The target is a DUF1330 domain-containing protein from Pseudomonadota.

Target sequence: MKAYMIVRCVIHDRKKFVNGYGIEAAKLVKKFGGRYLIRAPGAIALEGIEATNNSVVISEWPSKARALEFWNSDEYQKVKKLREGISECKVIVIESEDISSGAKDE

Its site is mostly helical, with a hydrophobic patch (Val18, Gly22, Ile23 and Ala26) flanked by the basic residues Arg14, Lys15, Lys27 and Lys30. Nearby strand residues include Arg39 and Pro41.

Starting design, a helical minibinder of 93 residues: MNLDEVERAVSRFIRRVRRLPLDQIEQALSEFLDYLYDNLEPNGGPSPAEAFRLELILERIVWAVLDRAMDFPDSFHREMPRRLDEIYERYQQ

Predicted complex (target, then binder):
């Protein structure tokens, strides 16, 4: 069953975030078997307590165990420090079947 | 070029870079960055929103190139952000 890591970040220094943390994190995501589905700045808060203009990143993983292997790795934990102090991120991992998979029966 | 035109040009470049042979990406990127630099209309007093919009447009180039060029030398990955920063700074002149 596929897993999805969902990141919502307020980014205070985008150049440092992208060119430091983001490039290195992307290398590790690929190394550990993930792939990016969504990278989208400018989230609009419609309901609830949510910061406007969050950046949203969604990556797909072969399993929740593989996503957690990446997250808990020494390599990623070092890279994660590069976004500390310049962003506030909320990160979750979910596991689910893609409900759109039935559309491929044609 | 205004920001709408820049955004469309970046979108076309991203579609192109997804299909280019790997050995053509560095030259294609360099030519495209030269094109943006030469044709972006400077705005000596952009609003914060205009400056932020350009920053986000240029950031898309970083991700699209990285998806194809992850294994390129460190010098490539340092040079691309430097060139994008030059374009951003020119816009603000």
């Amino acid at each position: 069953m596929k897993a999805y890591m969902i990141v919502r970040c307020v980014i205070h220094d985008r150049k440092k975030f992208v060119n430091g943390y983001g490039i290195e994190a992307a290398k590790l995501v690929k190394k550990f078997g993930g792939r990016y589905l969504i990278r989208a700045p400018g989230a609009i808060a419609l309901e609830g307590i949510e910061a406007t203009n969050n950046s949203v990143v969604i990556s797909e993983w072969p399993s929740k165990a593989r996503a957690l292997e990446f997250w808990n790795s020494d390599e990623y934990q070092k890279v994660k420090k590069l976004r500390e102090g310049i962003s506030e991120c909320k990160v979750i991992v979910i596991e689910s079947e893609d409900i759109s998979s039935g559309a491929k029966d044609e | 070029m205004n920001l709408d035109e820049v955004e469309r040009a970046v979108s076309r470049f991203i579609r192109r870079v997804r299909r280019l042979p790997l050995d053509q990406i560095e030259q294609a990127l360099s030519e495209f960055l030269d094109y943006l630099y030469d044709n972006l209309e400077p705005n000596g007093g952009p609003s914060p929103a205009e400056a932020f919009r350009l920053e986000l447009i240029l950031e898309r180039i970083v991700w699209a190139v990285l998806d194809r060029a992850m294994d390129f030398p460190d010098s490539f990955h340092r040079e691309m952000p430097r060139r994008l920063d030059e374009i951003y700074e020119r816009y603000q002149q």

The binder met the site mainly through its third helix. All structures and binding effects described here were computed, and none was measured. Each trial made substitutions in the working design, meaning the best binder so far, and was judged against it.

## Trial 1: E59I, L66Y and Y88W

In the binder's third helix, E59I replaced a glutamate that paired with target Arg14 and touched Val18, and L66Y replaced a leucine resting on target Ile23. Y88W altered a fourth-helix residue with no lasting target contact. As long as these were included, the binder was predicted to fall far short of the working design.

No reliable bound arrangement emerged. Losing the salt bridge was a plausible cause, although the larger rings could have contributed.

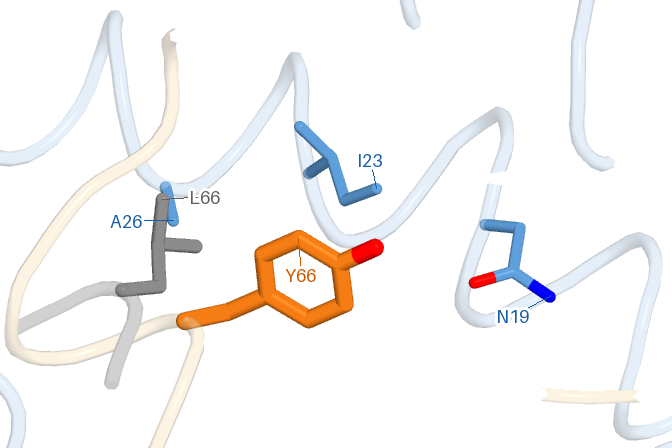
L66Y is shown near target Asn19, Ile23 and Ala26, with the old side chain gray, the new one orange and target residues blue. In every panel, a dashed line is a polar contact in that particular model; the text goes by what most predictions agree on, which may be fewer bonds.

## Trial 2: V62D

V62D put a charge where the binder's third-helix Val62 lay against target Val18. With it, the binder was predicted to hold the target less firmly.

Its placement became uncertain. A carboxylate is costly to strip of water, and this nonpolar spot probably offered nothing in return.

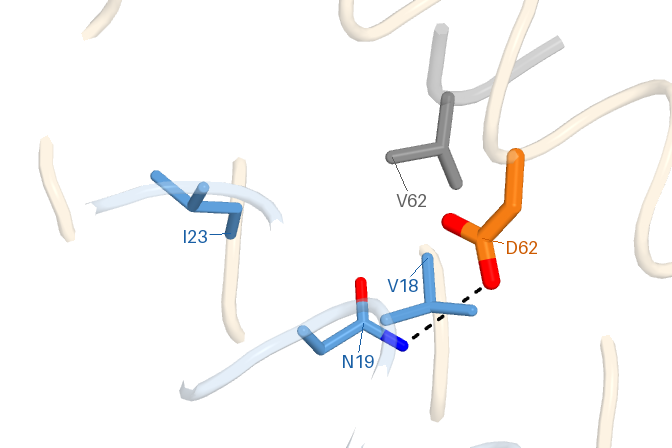
V62D is shown with target Val18, Asn19 and Ile23.

## Trial 3: H77F

H77F replaced a histidine in the binder's fourth helix that only grazed target Lys27. Once it was in the sequence, predicted affinity was higher, and H77F was carried forward.

Binder Phe77 and Val62 both gained contact with target Ile23, while binder Met70 left target Ala26. The more hydrophobic ring likely helped bury Ile23.

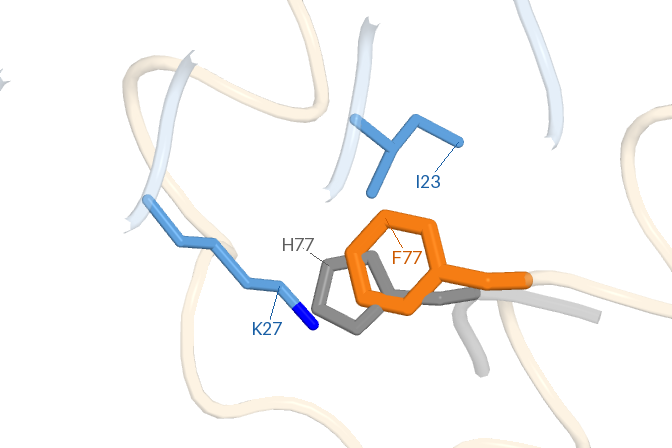
H77F is shown with target Ile23 and Lys27.

## Trial 4: E59Y and L66T

E59Y replaced the binder glutamate that engaged target Arg14 and Val18, and L66T replaced the leucine now covering target Ile23 and Ala26. When both went into the binder, computed affinity fell sharply.

The complex could not be modelled with confidence. The pair removed a charge partner and made a hydrophobic contact more polar, and either could have mattered.

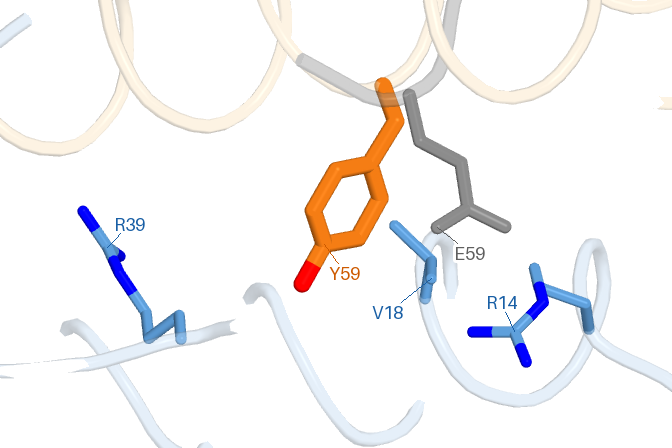
E59Y is shown with target Arg14, Val18 and Arg39.

## Trial 5: W63H

W63H shrank the binder's third-helix Trp63, which spanned target Val18, Gly22 and Arg39. The predicted result was a regression from the working design.

His63 reached only Arg39. Binder Asp67 gained a salt bridge to that arginine and binder Met70 regained target Ala26, but these apparently could not make up for the lost cover over Val18 and Gly22.

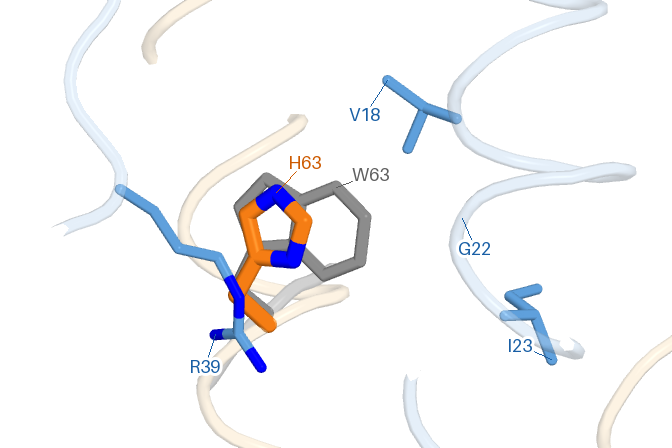
W63H is shown with target Val18, Gly22, Ile23 and Arg39.

## Trial 6: F52G, D67L and M70H

In the binder's third helix, F52G removed a ring lying on target Arg14, and D67L replaced an aspartate with no persistent partner. M70H changed a loop methionine touching target Lys27 and Lys30. As a result of the three, predicted affinity was lost.

Gly52 and Leu67 made no stable contact, and His70 kept only target Lys30. Binder Glu55 also left target Arg14. Thinner packing may explain the loss, as may glycine's tendency to destabilize helices.

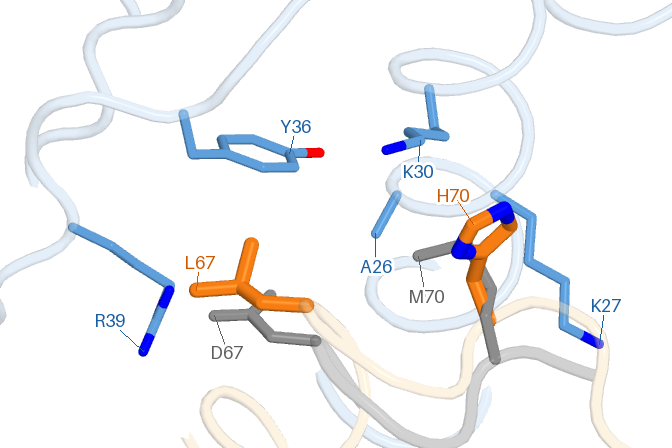
M70H and D67L are shown with target Ala26, Lys27, Lys30, Tyr36 and Arg39.

## Trial 7: E59K

E59K reversed the charge of binder Glu59, the partner of target Arg14 and neighbor of target Val18. As long as it was included, the binder was expected to underperform the working design by a wide margin.

No dependable binding mode was found. Lysine probably turned attraction to Arg14 into repulsion, and this lone substitution pointed to position 59 as an anchor.

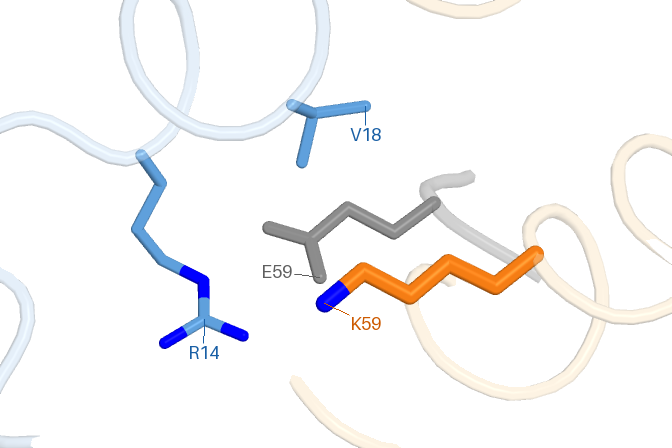
E59K is shown with target Arg14 and Val18.

## Trial 8: D85Y

D85Y replaced an aspartate in the binder's fourth helix that lay against target Lys15 and formed a salt bridge with it. With tyrosine there, the modelled binder held the target less firmly.

Tyr85 still touched the lysine, but the salt bridge was gone, suggesting that contact alone could not replace complementary charge.

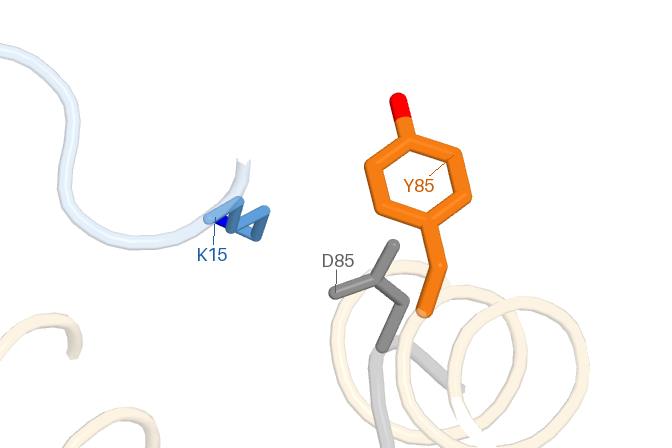
D85Y is shown with target Lys15.

## Trial 9: D38E

D38E lengthened an acidic side chain in the binder's second helix, away from the target. Once it was in the sequence, predicted affinity was essentially unchanged, and the substitution was not kept.

Glu38 found no partner either, as might be expected of a conservative change outside the interface.

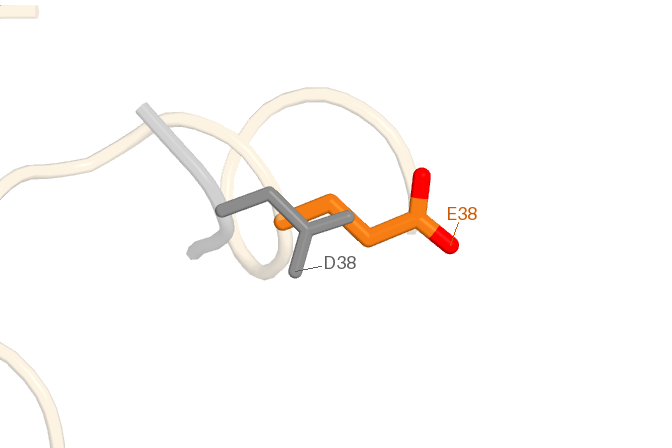
D38E is shown, with no target residue close enough to draw.

## Trial 10: L56I, W63Y and L66V

All three substitutions lay in the binder's third helix. Leu56 had touched target Arg14 and Pro41, Trp63 had covered target Val18, Gly22 and Arg39, and Leu66 had met target Ile23 and Ala26. When L56I, W63Y and L66V went in, predicted affinity rose, and all joined the working design.

Ile56 and Tyr63 preserved their predecessors' contacts, while Val66 kept only target Ile23. Binder Asp67 gained a salt bridge and a backbone hydrogen bond to target Lys30. Binder Tyr88 took over packing against target Lys15 from binder Asp85, which kept its salt bridge. Smaller side chains may have let the helix settle differently, but no single substitution could be credited.

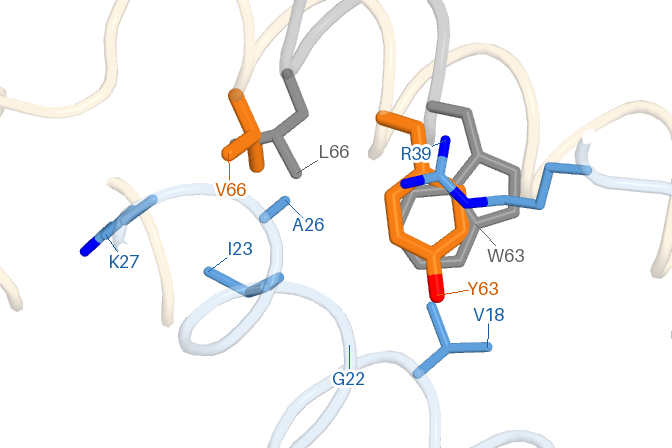
W63Y and L66V are shown with target Val18, Gly22, Ile23, Ala26, Lys27 and Arg39.

## Trial 11: I25V

I25V trimmed an isoleucine in the binder's second helix that did not engage the target. The prediction showed no real change from the working design, so Ile25 stayed.

Val25 also lay outside the interface, where losing a little bulk seemed harmless.

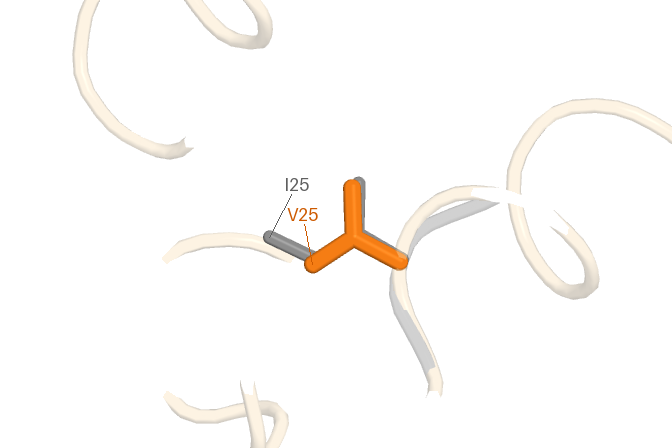
I25V is shown, with no target residue near enough to appear.

## Trial 12: V66T

V66T swapped a methyl group for a hydroxyl where binder Val66 met target Ile23. As a result, some computed affinity was lost.

Thr66 still touched Ile23 and hydrogen-bonded to target Arg39. Binder Tyr63 gained a backbone hydrogen bond to that arginine but left target Gly22, and binder Asp67 lost both links to target Lys30. The new polar bonds apparently did not repay these losses or the cost of a hydroxyl on the hydrophobic patch.

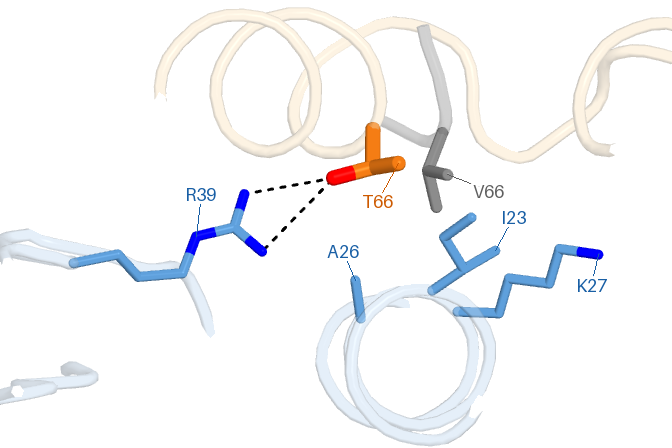
V66T is shown with target Ile23, Ala26, Lys27 and Arg39.

## Trial 13: Y63F and V66I

Y63F removed the hydroxyl from the binder ring covering target Val18, Gly22 and Arg39, and V66I enlarged the valine on target Ile23. With both, the binder was predicted to hold the target far less firmly.

Each new side chain kept the old contacts and added target Ala26, while binder Val62 lost target Val18. These modest shifts did not explain so large a drop, and the two substitutions were not tested separately.

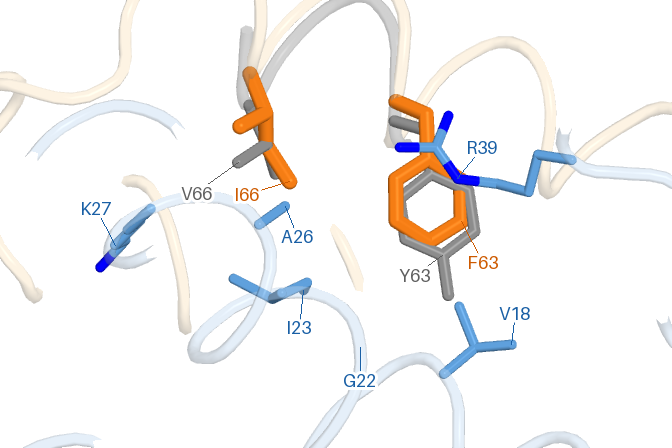
Y63F and V66I are shown with target Val18, Gly22, Ile23, Ala26, Lys27 and Arg39.

## Trial 14: E59Y

E59Y, this time alone, replaced the binder glutamate that bridged to target Arg14 and touched Val18. Once it was in the sequence, predicted affinity was much lower.

The binder could not be placed reliably. Isoleucine, lysine and tyrosine at this position had all accompanied steep losses, which suggested that the negative charge was what mattered.

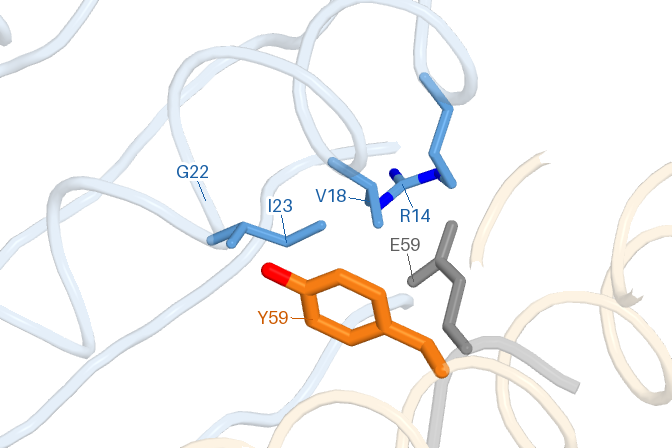
E59Y is shown with target Arg14, Val18, Gly22 and Ile23.

## Trial 15: D67Y

D67Y replaced binder Asp67, which held target Lys30 through a salt bridge and a backbone hydrogen bond. When tyrosine went in, modelled affinity fell steeply.

Only the backbone bond survived. Although Asp67 had begun without a regular partner, its charge now appeared important beside this basic part of the target.

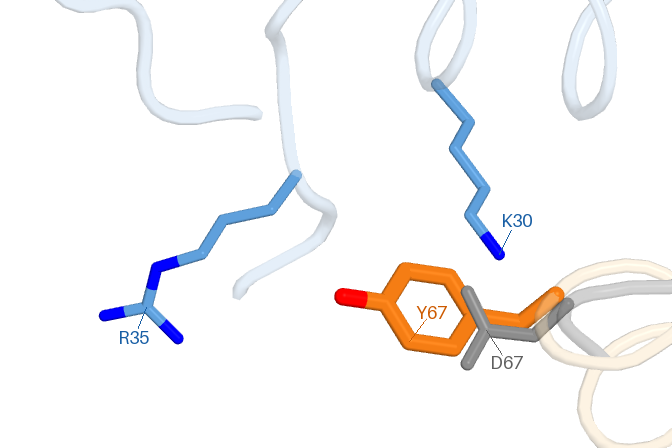
D67Y is shown with target Lys30 and Arg35.

## Trial 16: M70P and Q92L

M70P changed the binder's loop methionine, which lay against target Lys27 and Lys30, and Q92L changed a fourth-helix glutamine outside the interface. The pair was a predicted improvement on the working design and was carried forward.

Pro70 kept both lysine contacts, and Leu92 made no lasting contact. Binder Val66 reached target Lys27, and binder Asp67 moved its salt bridge from target Lys30 to Arg39. Proline may have stiffened the loop in a useful shape, though its effect was not isolated. The gain came despite binder Asp74 approaching the like-charged target Glu24.

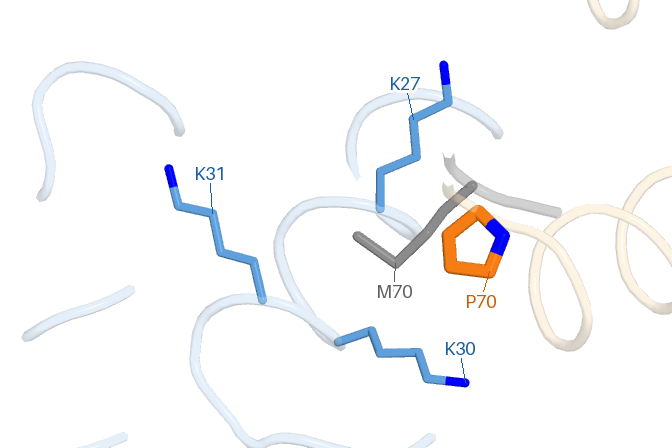
M70P is shown with target Lys27, Lys30 and Lys31.

## Trial 17: Q24E and F52R

Q24E altered a glutamine in the binder's second helix that had no target partner, and F52R replaced the ring resting on target Arg14. Predicted affinity was neither appreciably gained nor lost, and the pair was not adopted.

Glu24 remained out of contact, while Arg52 lay against target Arg14 despite their shared charge. Position 52 perhaps needed a substantial side chain more than an aromatic one.

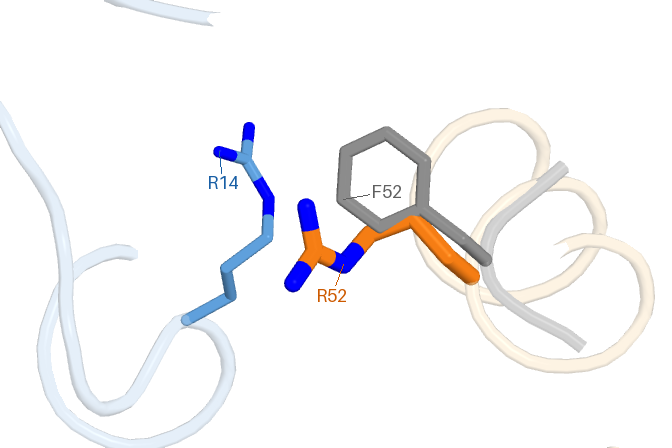
F52R is shown with target Arg14.

## Trial 18: V6M, R68K and R78E

V6M and R78E changed residues in the binder's first and fourth helices that did not engage the target. R68K replaced a third-helix arginine that just brushed target Lys30. As long as these were included, the binder was predicted to track the working design closely, and none was kept.

The new side chains made no sustained target contact, which probably explained why even a charge reversal passed with little effect.

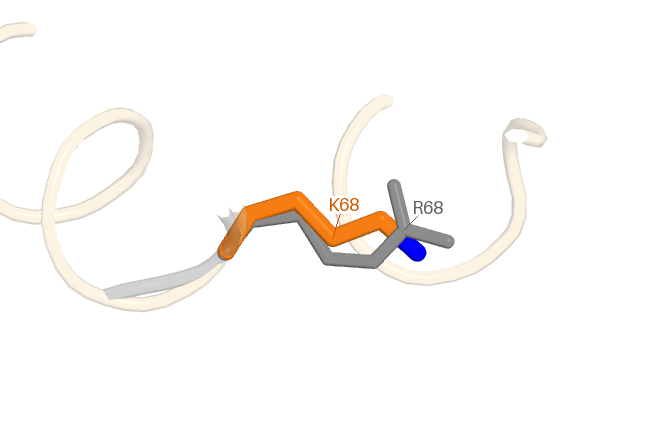
R68K is shown, with no target residue within drawing distance.

## Trial 19: E55T, V66Q and F77A

E55T shortened a third-helix binder residue lying on target Arg14. V66Q put an amide where valine touched target Ile23, Ala26 and Lys27, and F77A removed the ring over target Ile23 and Lys27. With all three, the binder was predicted to hold the target much less firmly, and the working design stood.

No trustworthy complex emerged. Weakening two hydrophobic contacts around Ile23 was a likely cause, though E55T may have added to it.

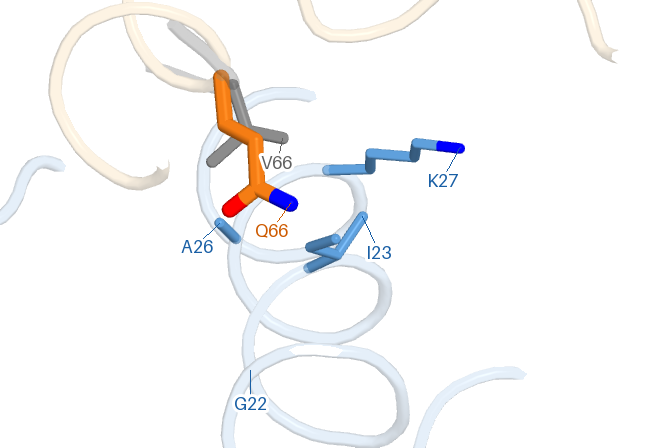
V66Q is shown with target Gly22, Ile23, Ala26 and Lys27, the variant being laid onto the earlier design's pose.

## What the predictions favored

The best design came from trial 16 and carried L56I, W63Y, L66V, M70P, H77F and Q92L. It was predicted to bind far better than the starting design, with a confidently modelled interface.

Final sequence: MNLDEVERAVSRFIRRVRRLPLDQIEQALSEFLDYLYDNLEPNGGPSPAEAFRLEIILERIVYAVVDRAPDFPDSFFREMPRRLDEIYERYLQ

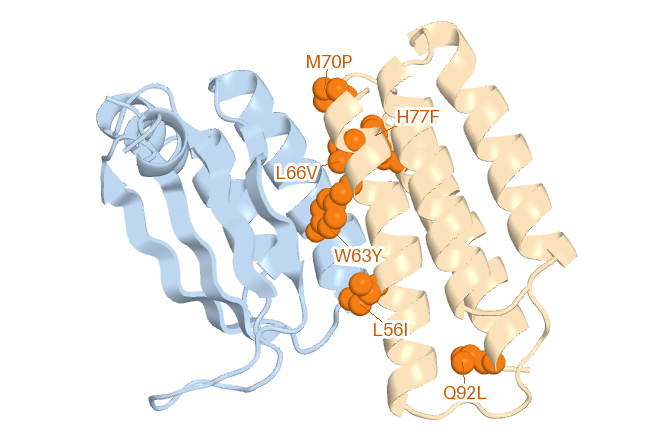
The whole final complex is shown with the target pale blue, the binder pale orange and side chains that differ from the start as orange spheres.

The predictions favored acidic binder residues facing the site's basic rim: Glu59 for target Arg14, Asp85 for target Lys15, and Asp67 for target Arg39 and Lys30. Between these, they favored nonpolar cover over target Val18, Gly22, Ile23 and Ala26. The binder supplied it with Val62, a large ring at 63, a compact hydrophobic residue at 66, and Phe77. Fit seemed to matter as much as hydrophobicity, since Tyr63 with Val66 fared far better than Phe63 with Ile66.

At the edges, the favored binder placed Ile56 and a bulky residue at 52 against target Arg14, Pro70 against target Lys27 and Lys30, and Tyr88 against target Lys15. Trials confined to positions off the interface made little difference. The predictions argued against removing the three acidic anchors, putting polar side chains at binder positions 62 or 66, and shrinking position 63 to histidine.